# Fitting a minibinder to the sheet edge of a universal stress protein

The surface this binder covered, on a universal stress protein from a Deltaproteobacteria bacterium, was the edge of a β-sheet, together with neighboring helices and the target's N-terminal loop.

Target sequence: MHPYQTLLVPLDPCGCAELVLVRAIELAEALSARLVLLIVVNPPAGVHLGDPALGGTVRDGLRAEAESRLAELTALARPKVRQVDGVLRFGEVVPTVLAEAEAQGAGMIVMGTHGRTGLRRVLLGSVAESVIRQATVPVVVVHAPEGTADAPSRAWTQASAEADG

Starting minibinder, 87 residues: EDDDDQLLAIAFPVPEDGEYIYVVFPRKDDRNVETPRNFSDEGDVAEIFKAKDSDIEIDDDQKILLKALAKIFPDPGEIPPFFYRIR

A model of the two together, with the target as the first chain:
């Protein structure tokens, strides 16, 4: 029995979450693993301190958006894996991801980062690198090109451009 | 058909604090992922250890995971993964 029975999947609601989820589902199927999808809501201190009357309202809006997004992503995964759970947490992203991986007994973290557009480089964002350097389990990184939030539409455009050969 | 713009990688923790082994599965895609060689010129952490053998050890559990990654990334069997030691 391999150690990869639970995969923690921190998802950034900012546009590449579906791509990360697709890879996590494929890994979960290949490993017969359960998925735990995690969204971390990190309201900056400026949100709390900038306008006290607005701070609570903004936080409620952020929570509602995150809950809706998490439910959507969990529903996409549910028919494709043997088990998926959605978890919403508040706090700083990196420590929250690491703490949740421990709490869930995750054998692996699957997370995204977006690469620099057209630079042909594999660069880690600061969140992904911080998680990697502190994690005690493997971290799968899904790189997506910046400026391309919708992964399916690009494949067809690229194929026709390469049809010279 | 998979997303040709996407790179898949995995970081394995190593005993030295803050360091890790980064394994990149390249894809065939003229737009994005020709060779990792280019980023070694722009970043200190992107050194290529193509002939790794004694510098990077892959245990049995890691092999299971690498095999699973190879299975979901349809073309990695034709281009071998690149291994980086990141300090």
């Amino acid at each position: 029995m391999h150690p990869y029975q639970t995969l923690l999947v921190p998802l950034d609601p900012c546009g590449c979450a579906e791509l990360v989820l697709v890879r996590a589902i494929e890994l979960a199927e290949a490993l017969s693993a359960r998925l735990v999808l995690l969204i971390v809501v990190n309201p900056p201190a400026g949100v709390h301190l900038g306008d006290p009357a607005l701070g609570g309202t903004v936080r409620d809006g952020l929570r509602a958006e995150a809950e809706s997004r998490l439910a959507e992503l969990t529903a996409l995964a549910r028919p494709k894996v043997r088990q998926v759970d959605g978890v919403l947490r508040f706090g700083e992203v990196v420590p929250t991801v690491l703490a949740e991986a421990e709490a869930q007994g995750a054998g692996m973290i699957v997370m995204g980062t977006h690469g620099r557009t057209g630079l042909r480089r594999v660069l880690l964002g600061s969140v992904a690198e911080s998680v990697i350097r502190q994690a005690t389990v493997p971290v799968v990184v899904v790189h997506a090109p910046e400026g391309t939030a919708d992964a399916p539409s690009r494949a067809w455009t690229q194929a026709s451009a390469e049809a010279d050969g | 058909e998979d997303d040709d713009d996407q790179l898949l990688a995995i970081a394995f923790p190593v005993p030295e604090d803050g360091e890790y082994i980064y394994v990149v599965f390249p894809r065939k895609d003229d737009r994005n992922v020709e060779t990792p060689r280019n980023f070694s010129d722009e970043g200190d952490v992107a050194e290529i250890f193509k002939a790794k053998d004694s510098d990077i050890e892959i245990d049995d559990d890691q092999k299971i995971l690498l095999k699973a990654l190879a299975k979901i990334f349809p073309d990695p069997g034709e281009i071998p993964p690149f291994f980086y030691r990141i300090r």

Nothing here was measured: the complexes were computed models, and every binding outcome was a prediction drawn from them.

The binder's first strand lay along that edge, where its L7, A9 and A11 made backbone hydrogen bonds with target H143, V141 and V139. Its second helix covered a largely hydrophobic patch that included target Y4, L27 and L31. Each variant was made from the template, meaning the best design up to that point.

## A11T, Y22N and E42G

Binder A11 touched target I132 and paired with V139. Y22, in the second strand, touched target V122 and hydrogen-bonded to H143, while E42, in the first helix, had no steady partner. The variant was predicted to roughly keep the template's affinity, and was not adopted.

T11 lost its contacts, but the binder shifted, pairing its N22 and Y20 backbones with target V141 and H143. The new pairing may have offset the loss.

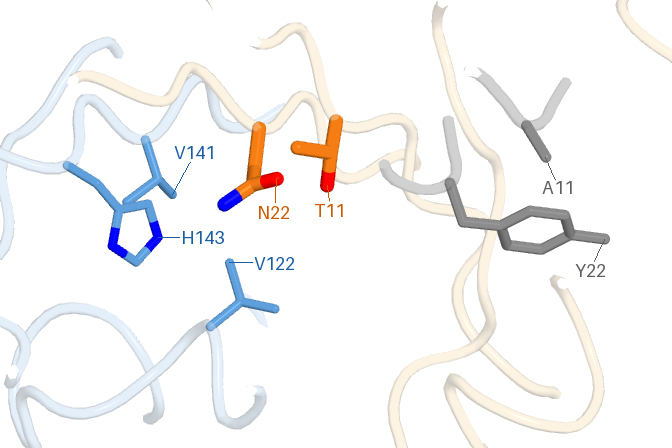
Y22N and A11T near target V122, V141 and H143, with the old binder overlaid on the new pose, old side chains gray, new ones orange and target residues blue. In every panel, a dashed line is a polar contact in that particular model; a bond that most other predictions lack is treated as absent in the text.

## L8D

Binder L8, in the first strand, only grazed target V141 and V142. Here's what L8D did: it lowered predicted affinity.

D8 found no lasting partner in the shifted complex. Aspartate is charged and a poor strand former, so it probably suited this nonpolar edge badly.

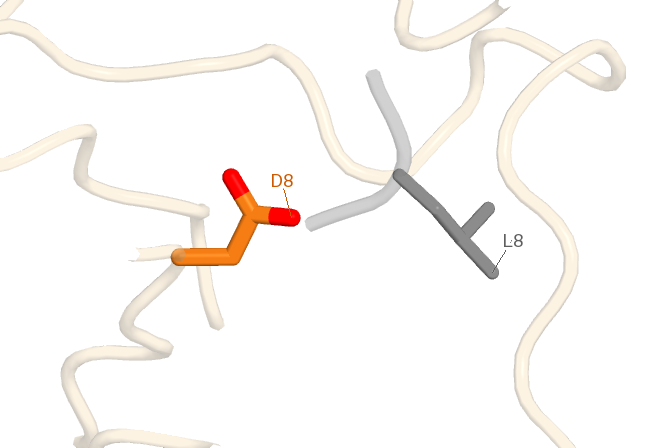
L8D, with the old binder overlaid on the new pose and no target residue near enough to draw.

## L65H

Binder L65, in the second helix, nestled against target Y4, M108 and P138. For predicted binding, L65H was severely detrimental.

H65 hydrogen-bonded to target Y4 but lost M108, and binder D61 let go of target P3 and Y4. A polar ring likely fitted this greasy pocket poorly.

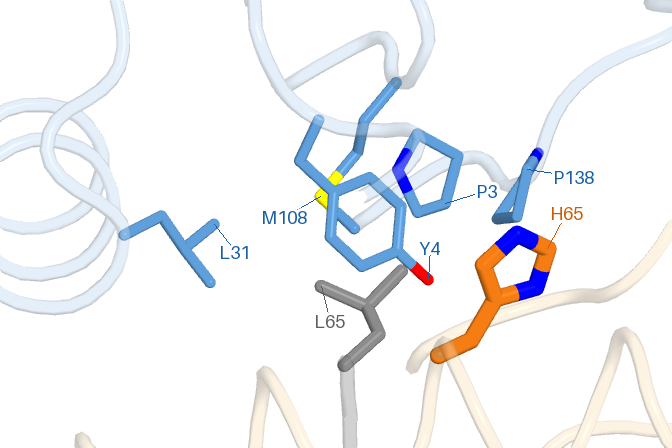
L65H among target P3, Y4, L31, M108 and P138.

## D3A, A11R and F12L

Binder loop residue D3 brushed target R23, A11 held target I132 and V139, and F12 rested on target P138. With these mutations engineered in, the target was expected to find the binder a far looser partner.

None of the new residues held a contact. A long, charged arginine may have disrupted the first strand's fit, though no mutation was tested alone.

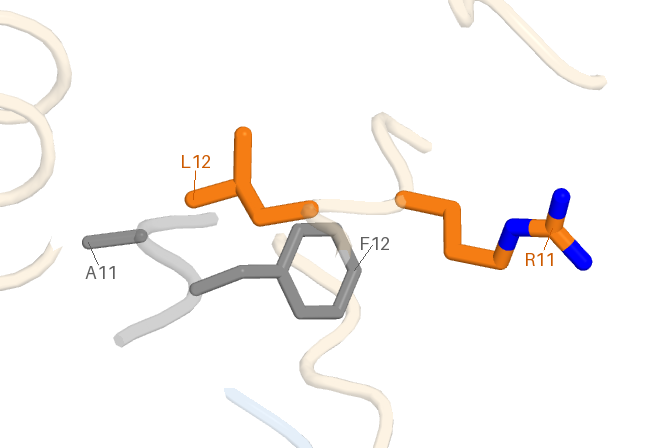
A11R and F12L, with the old binder overlaid on the new pose.

## G18R, R27Y and D30L

Of these binder loop residues, only G18 engaged the target, through a backbone hydrogen bond to R133. The variant was predicted to bind far less tightly than the template.

That bond disappeared. Glycine may have allowed a turn that arginine resisted, but the other mutations could also have contributed.

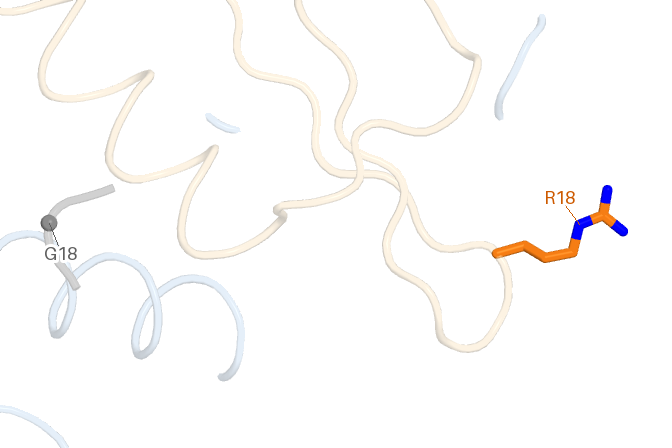
G18R, with the old binder overlaid on the new pose.

## D29L, D30Y and D61Y

Binder D29 and D30 sat in a loop without steady contacts, while D61, in the second helix, touched target P3 and made a backbone hydrogen bond to Y4. The variant was predicted to lose affinity.

Y61 kept both interactions and added target H2, and further packing appeared elsewhere. The contacts did not explain the decline.

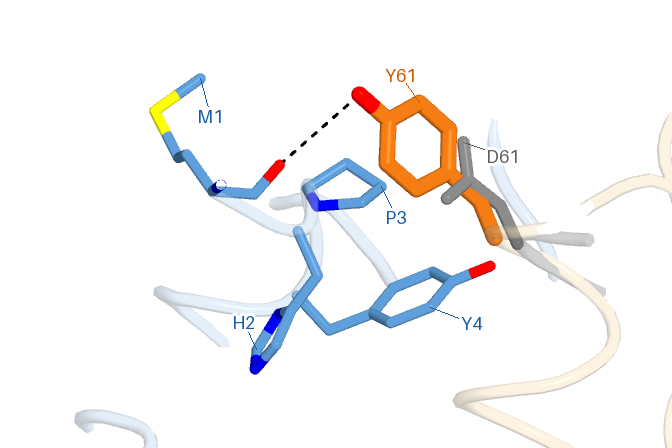
D61Y beside target M1, H2, P3 and Y4.

## E19L, Y20F and D30Y

Binder loop residue E19 skimmed target R133, Y20 lay against target I132 and R133, and D30 had no partner. Here's what this trio did: it reduced modelled affinity.

Binder L19 now met target L19 and H143, while F20 moved to target T117, G118 and L119 and paired with H143. These gains perhaps failed to repay leaving the target helix.

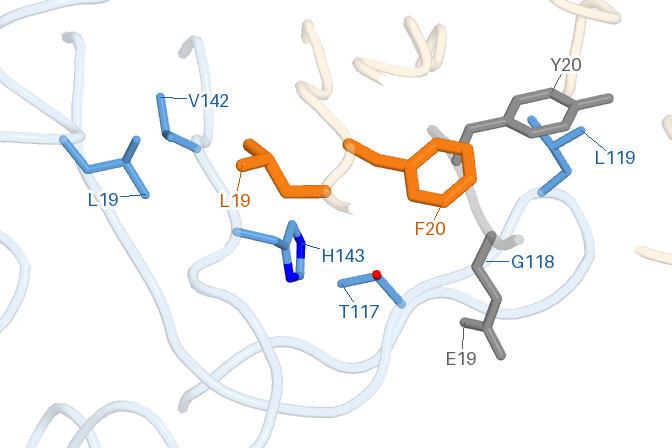
Y20F and E19L, old binder overlaid, near target L19, T117, G118, L119 and H143.

## A9V, A11Y and I72V

Binder A9 and A11 paired with the target's edge strand, and I72, in the second helix, leaned on target E26 and L27. For computed binding, the combination was detrimental.

Both strand positions lost their backbone bonds, Y11 reached target V122, and V72 kept its neighbors. Extra bulk may have dislodged the strand, although I72V could also have carried the cost.

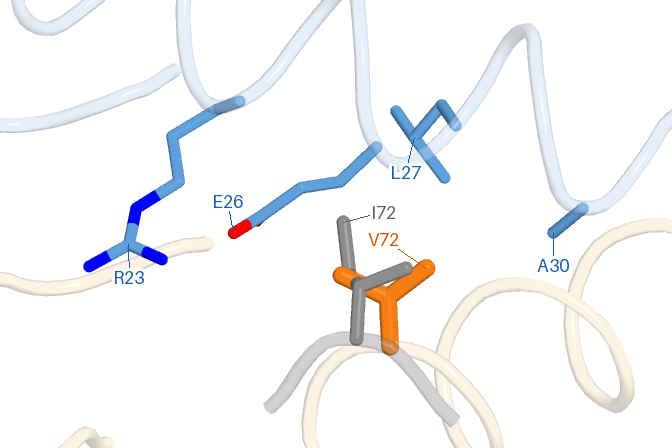
I72V beside target R23, E26, L27 and A30.

## F39A

Binder F39 reached from a loop to target R121 and V122. With F39A built in, the target was predicted to find an essentially unchanged partner, and the template stayed.

A39 lost that packing, while binder V23 gained target V140. The ring's contacts seemed dispensable or replaceable.

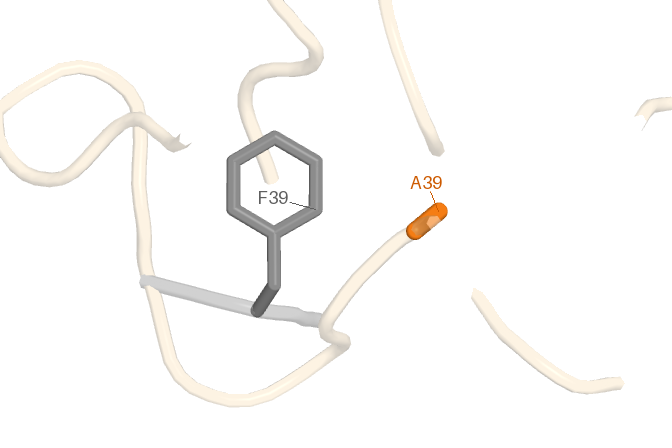
F39A, with the old binder overlaid on the new pose.

## Q6M

Binder Q6, just before the first strand, touched target L19, R23 and V142 and hydrogen-bonded to R23. The variant was expected to bind about as well as the template, and was not kept.

M6 made no stable contact, suggesting that glutamine had contributed little.

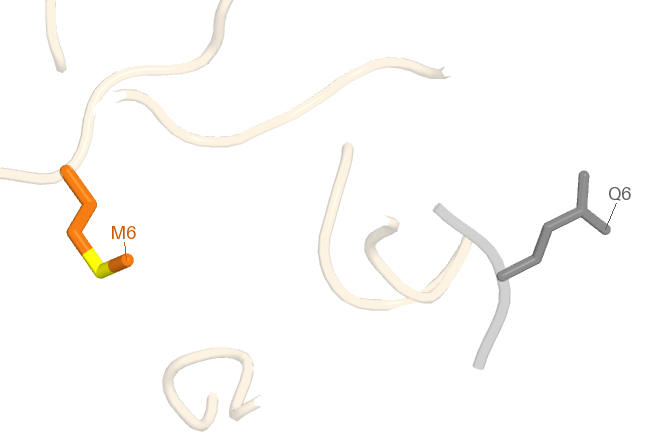
Q6M, with the old binder overlaid on the new pose.

## I72V

Binder I72, against target E26 and L27, was now mutated alone. The variant was predicted to lose affinity.

V72 touched the same residues. Being one carbon smaller, it probably filled the space against that helix less completely.

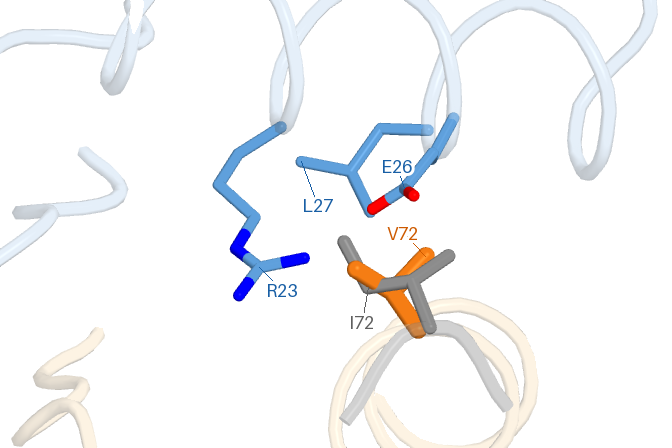
I72V beside target R23, E26 and L27.

## L7Y

Binder L7 lay against target H143 and paired with its backbone. Here's what L7Y did: it raised predicted affinity, and this variant became the template.

Y7 kept both interactions as the binder shifted. Its flat ring plausibly offered the histidine a broader packing surface.

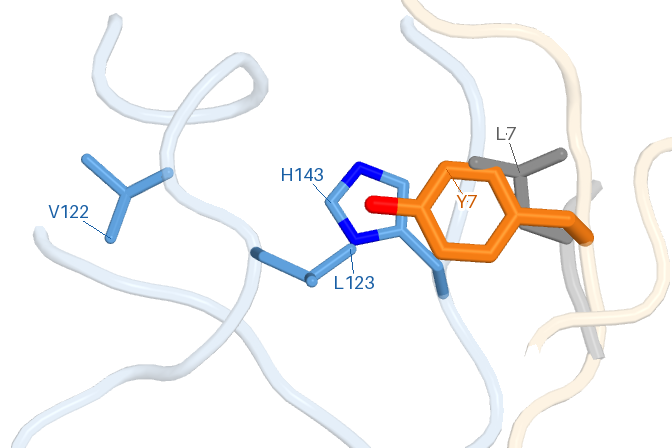
L7Y near target V122, L123 and H143.

## N38F, D44R and I72V

Binder N38, in a loop, and D44, in the first helix, lacked steady contacts, while I72 still met target E26 and L27. For predicted binding, this set was strongly detrimental relative to the L7Y template.

F38 merely grazed target V122, R44 found no partner, and binder P13 lost target P138. V72 kept its neighbors but, given its result alone, likely shared the blame.

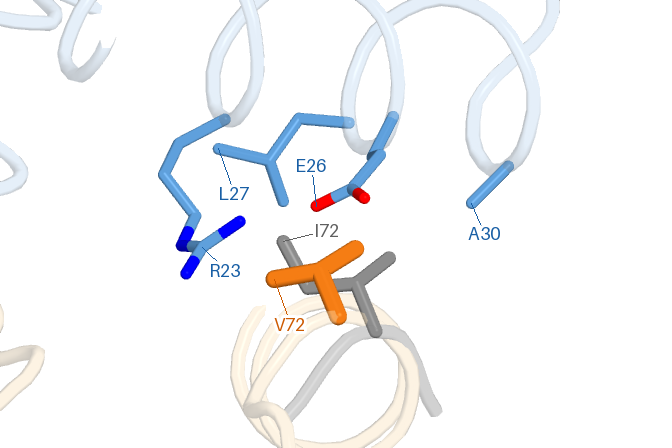
I72V with target R23, E26, L27 and A30.

## A9P, Y20W and Q62M

Binder A9 paired with target V141, Y20 covered target I132 and R133, and Q62, in the second helix, brushed target Y4. With these mutations introduced, the target was expected to find a much looser partner.

The binder docked differently: P9 lost the pairing, W20 moved to target V122 and H143, and M62 still brushed Y4. Proline lacks the amide hydrogen used in strand pairing, making it a likely, though unproven, culprit.

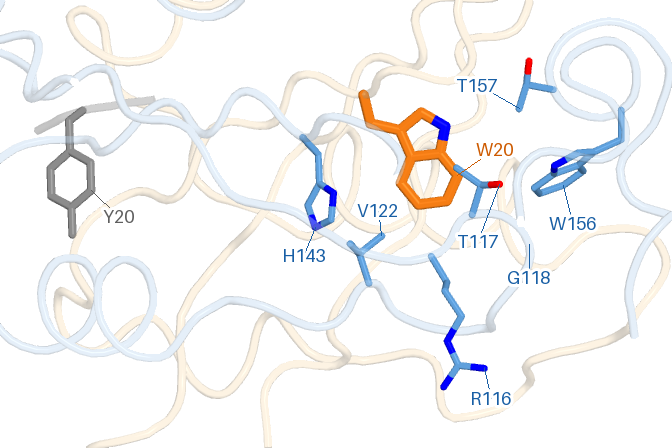
Y20W, old binder overlaid, near target residues including T117, V122, H143 and W156.

## D4Q, R27W and L65M

In the binder's loops, D4 grazed target R120, and R27 sat near the likewise positive target R23. Binder L65 met target Y4, M108 and P138. The variant was predicted to bind much less tightly than the template.

M65 kept those partners, Q4 and W27 had none, and the binder adopted another orientation. The contacts offered no clear cause.

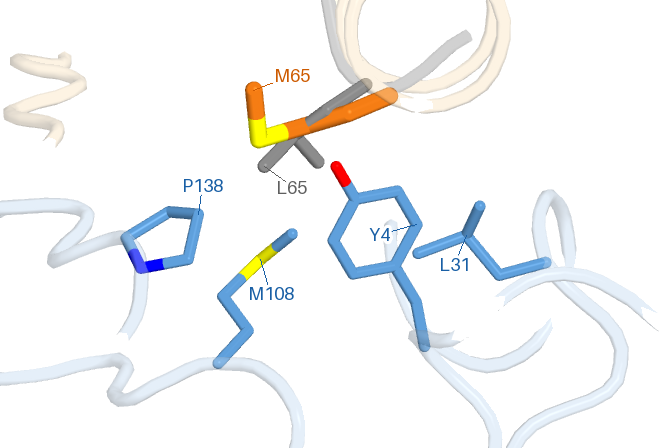
L65M among target Y4, L31, M108 and P138.

## P36Y

Binder P36 lay in a loop with no steady hold on the target. The variant was predicted to lose a great deal of affinity.

Y36 made no lasting contact either, yet the docking changed. Proline's rigidity may have helped maintain the binder's shape.

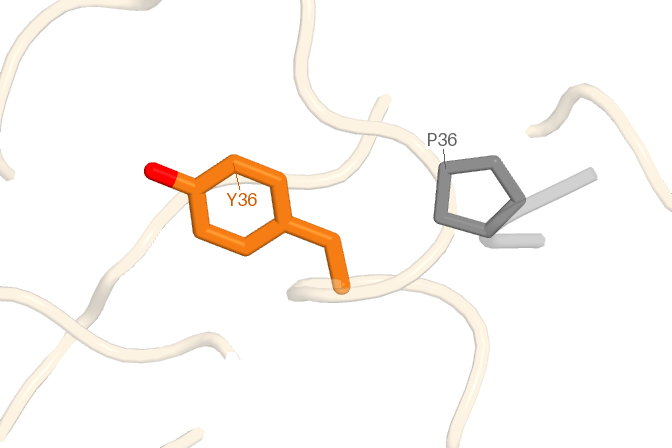
P36Y, with the old binder overlaid on the new pose.

## Q6E, D44R and L65A

In this template, binder Q6 touched only target L19, D44 had no partner, and L65 met target Y4, M108 and P138. Here's what these mutations did: they raised predicted affinity, and all were carried forward.

E6 packed against target L19 and P145 and formed a salt bridge with R23. R44 stayed unengaged, A65 retained only target Y4, and binder L69 lost target V140. The salt bridge may have outweighed the lost packing, but no variant isolated it.

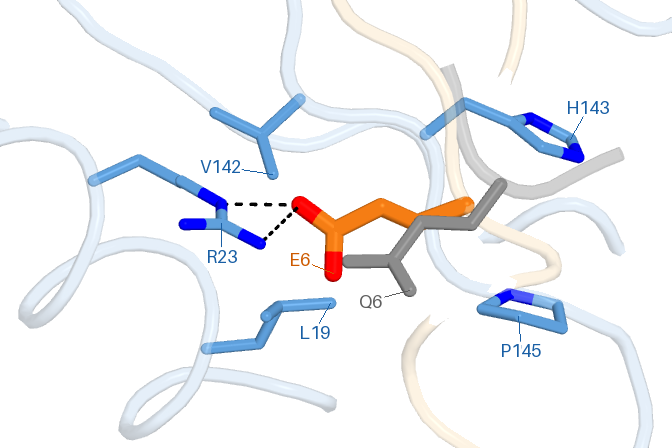
Q6E near target L19, R23, V142, H143 and P145.

## Q6E, L7Y, D44R and L65A together

The best design overall carried these four mutations. It was predicted to bind far better than the start, with a confidently modelled interface.

Final sequence: EDDDDEYLAIAFPVPEDGEYIYVVFPRKDDRNVETPRNFSDEGRVAEIFKAKDSDIEIDDDQKIALKALAKIFPDPGEIPPFFYRIR

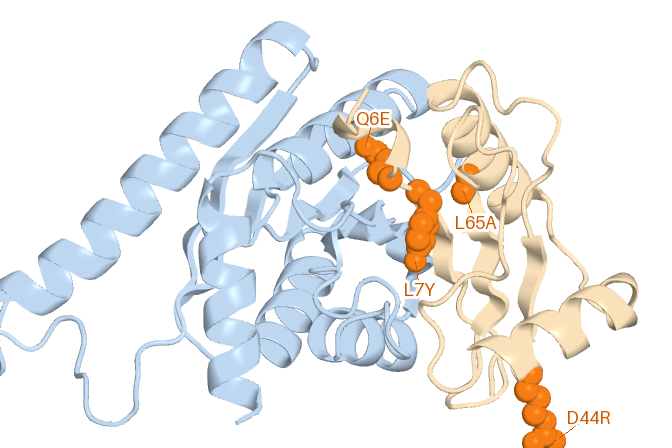
The whole final complex, with the target pale blue, the binder pale orange and side chains differing from the start as orange spheres.

So what did this target want? The predictions favored a binder strand paired with target V139, V141 and H143, carrying tyrosine at binder position 7, nonpolar side chains at 8, 10 and 12, and small ones at 9 and 11. Around that strand, they favored binder G18 and Y20 at target R133 and, more tentatively, an acid at position 6 facing target R23. On the second helix, binder D61 held the target's N-terminal loop, A68 and L69 supplied nonpolar packing, and position 72 did better with isoleucine than valine. Position 65 accepted leucine or, alongside other mutations, alanine.

The predictions argued against aspartate at binder position 8, histidine at 65 and tyrosine in place of P36. From combined mutations only, they also cautioned against proline at 9, bulky residues at 11 and arginine at 18.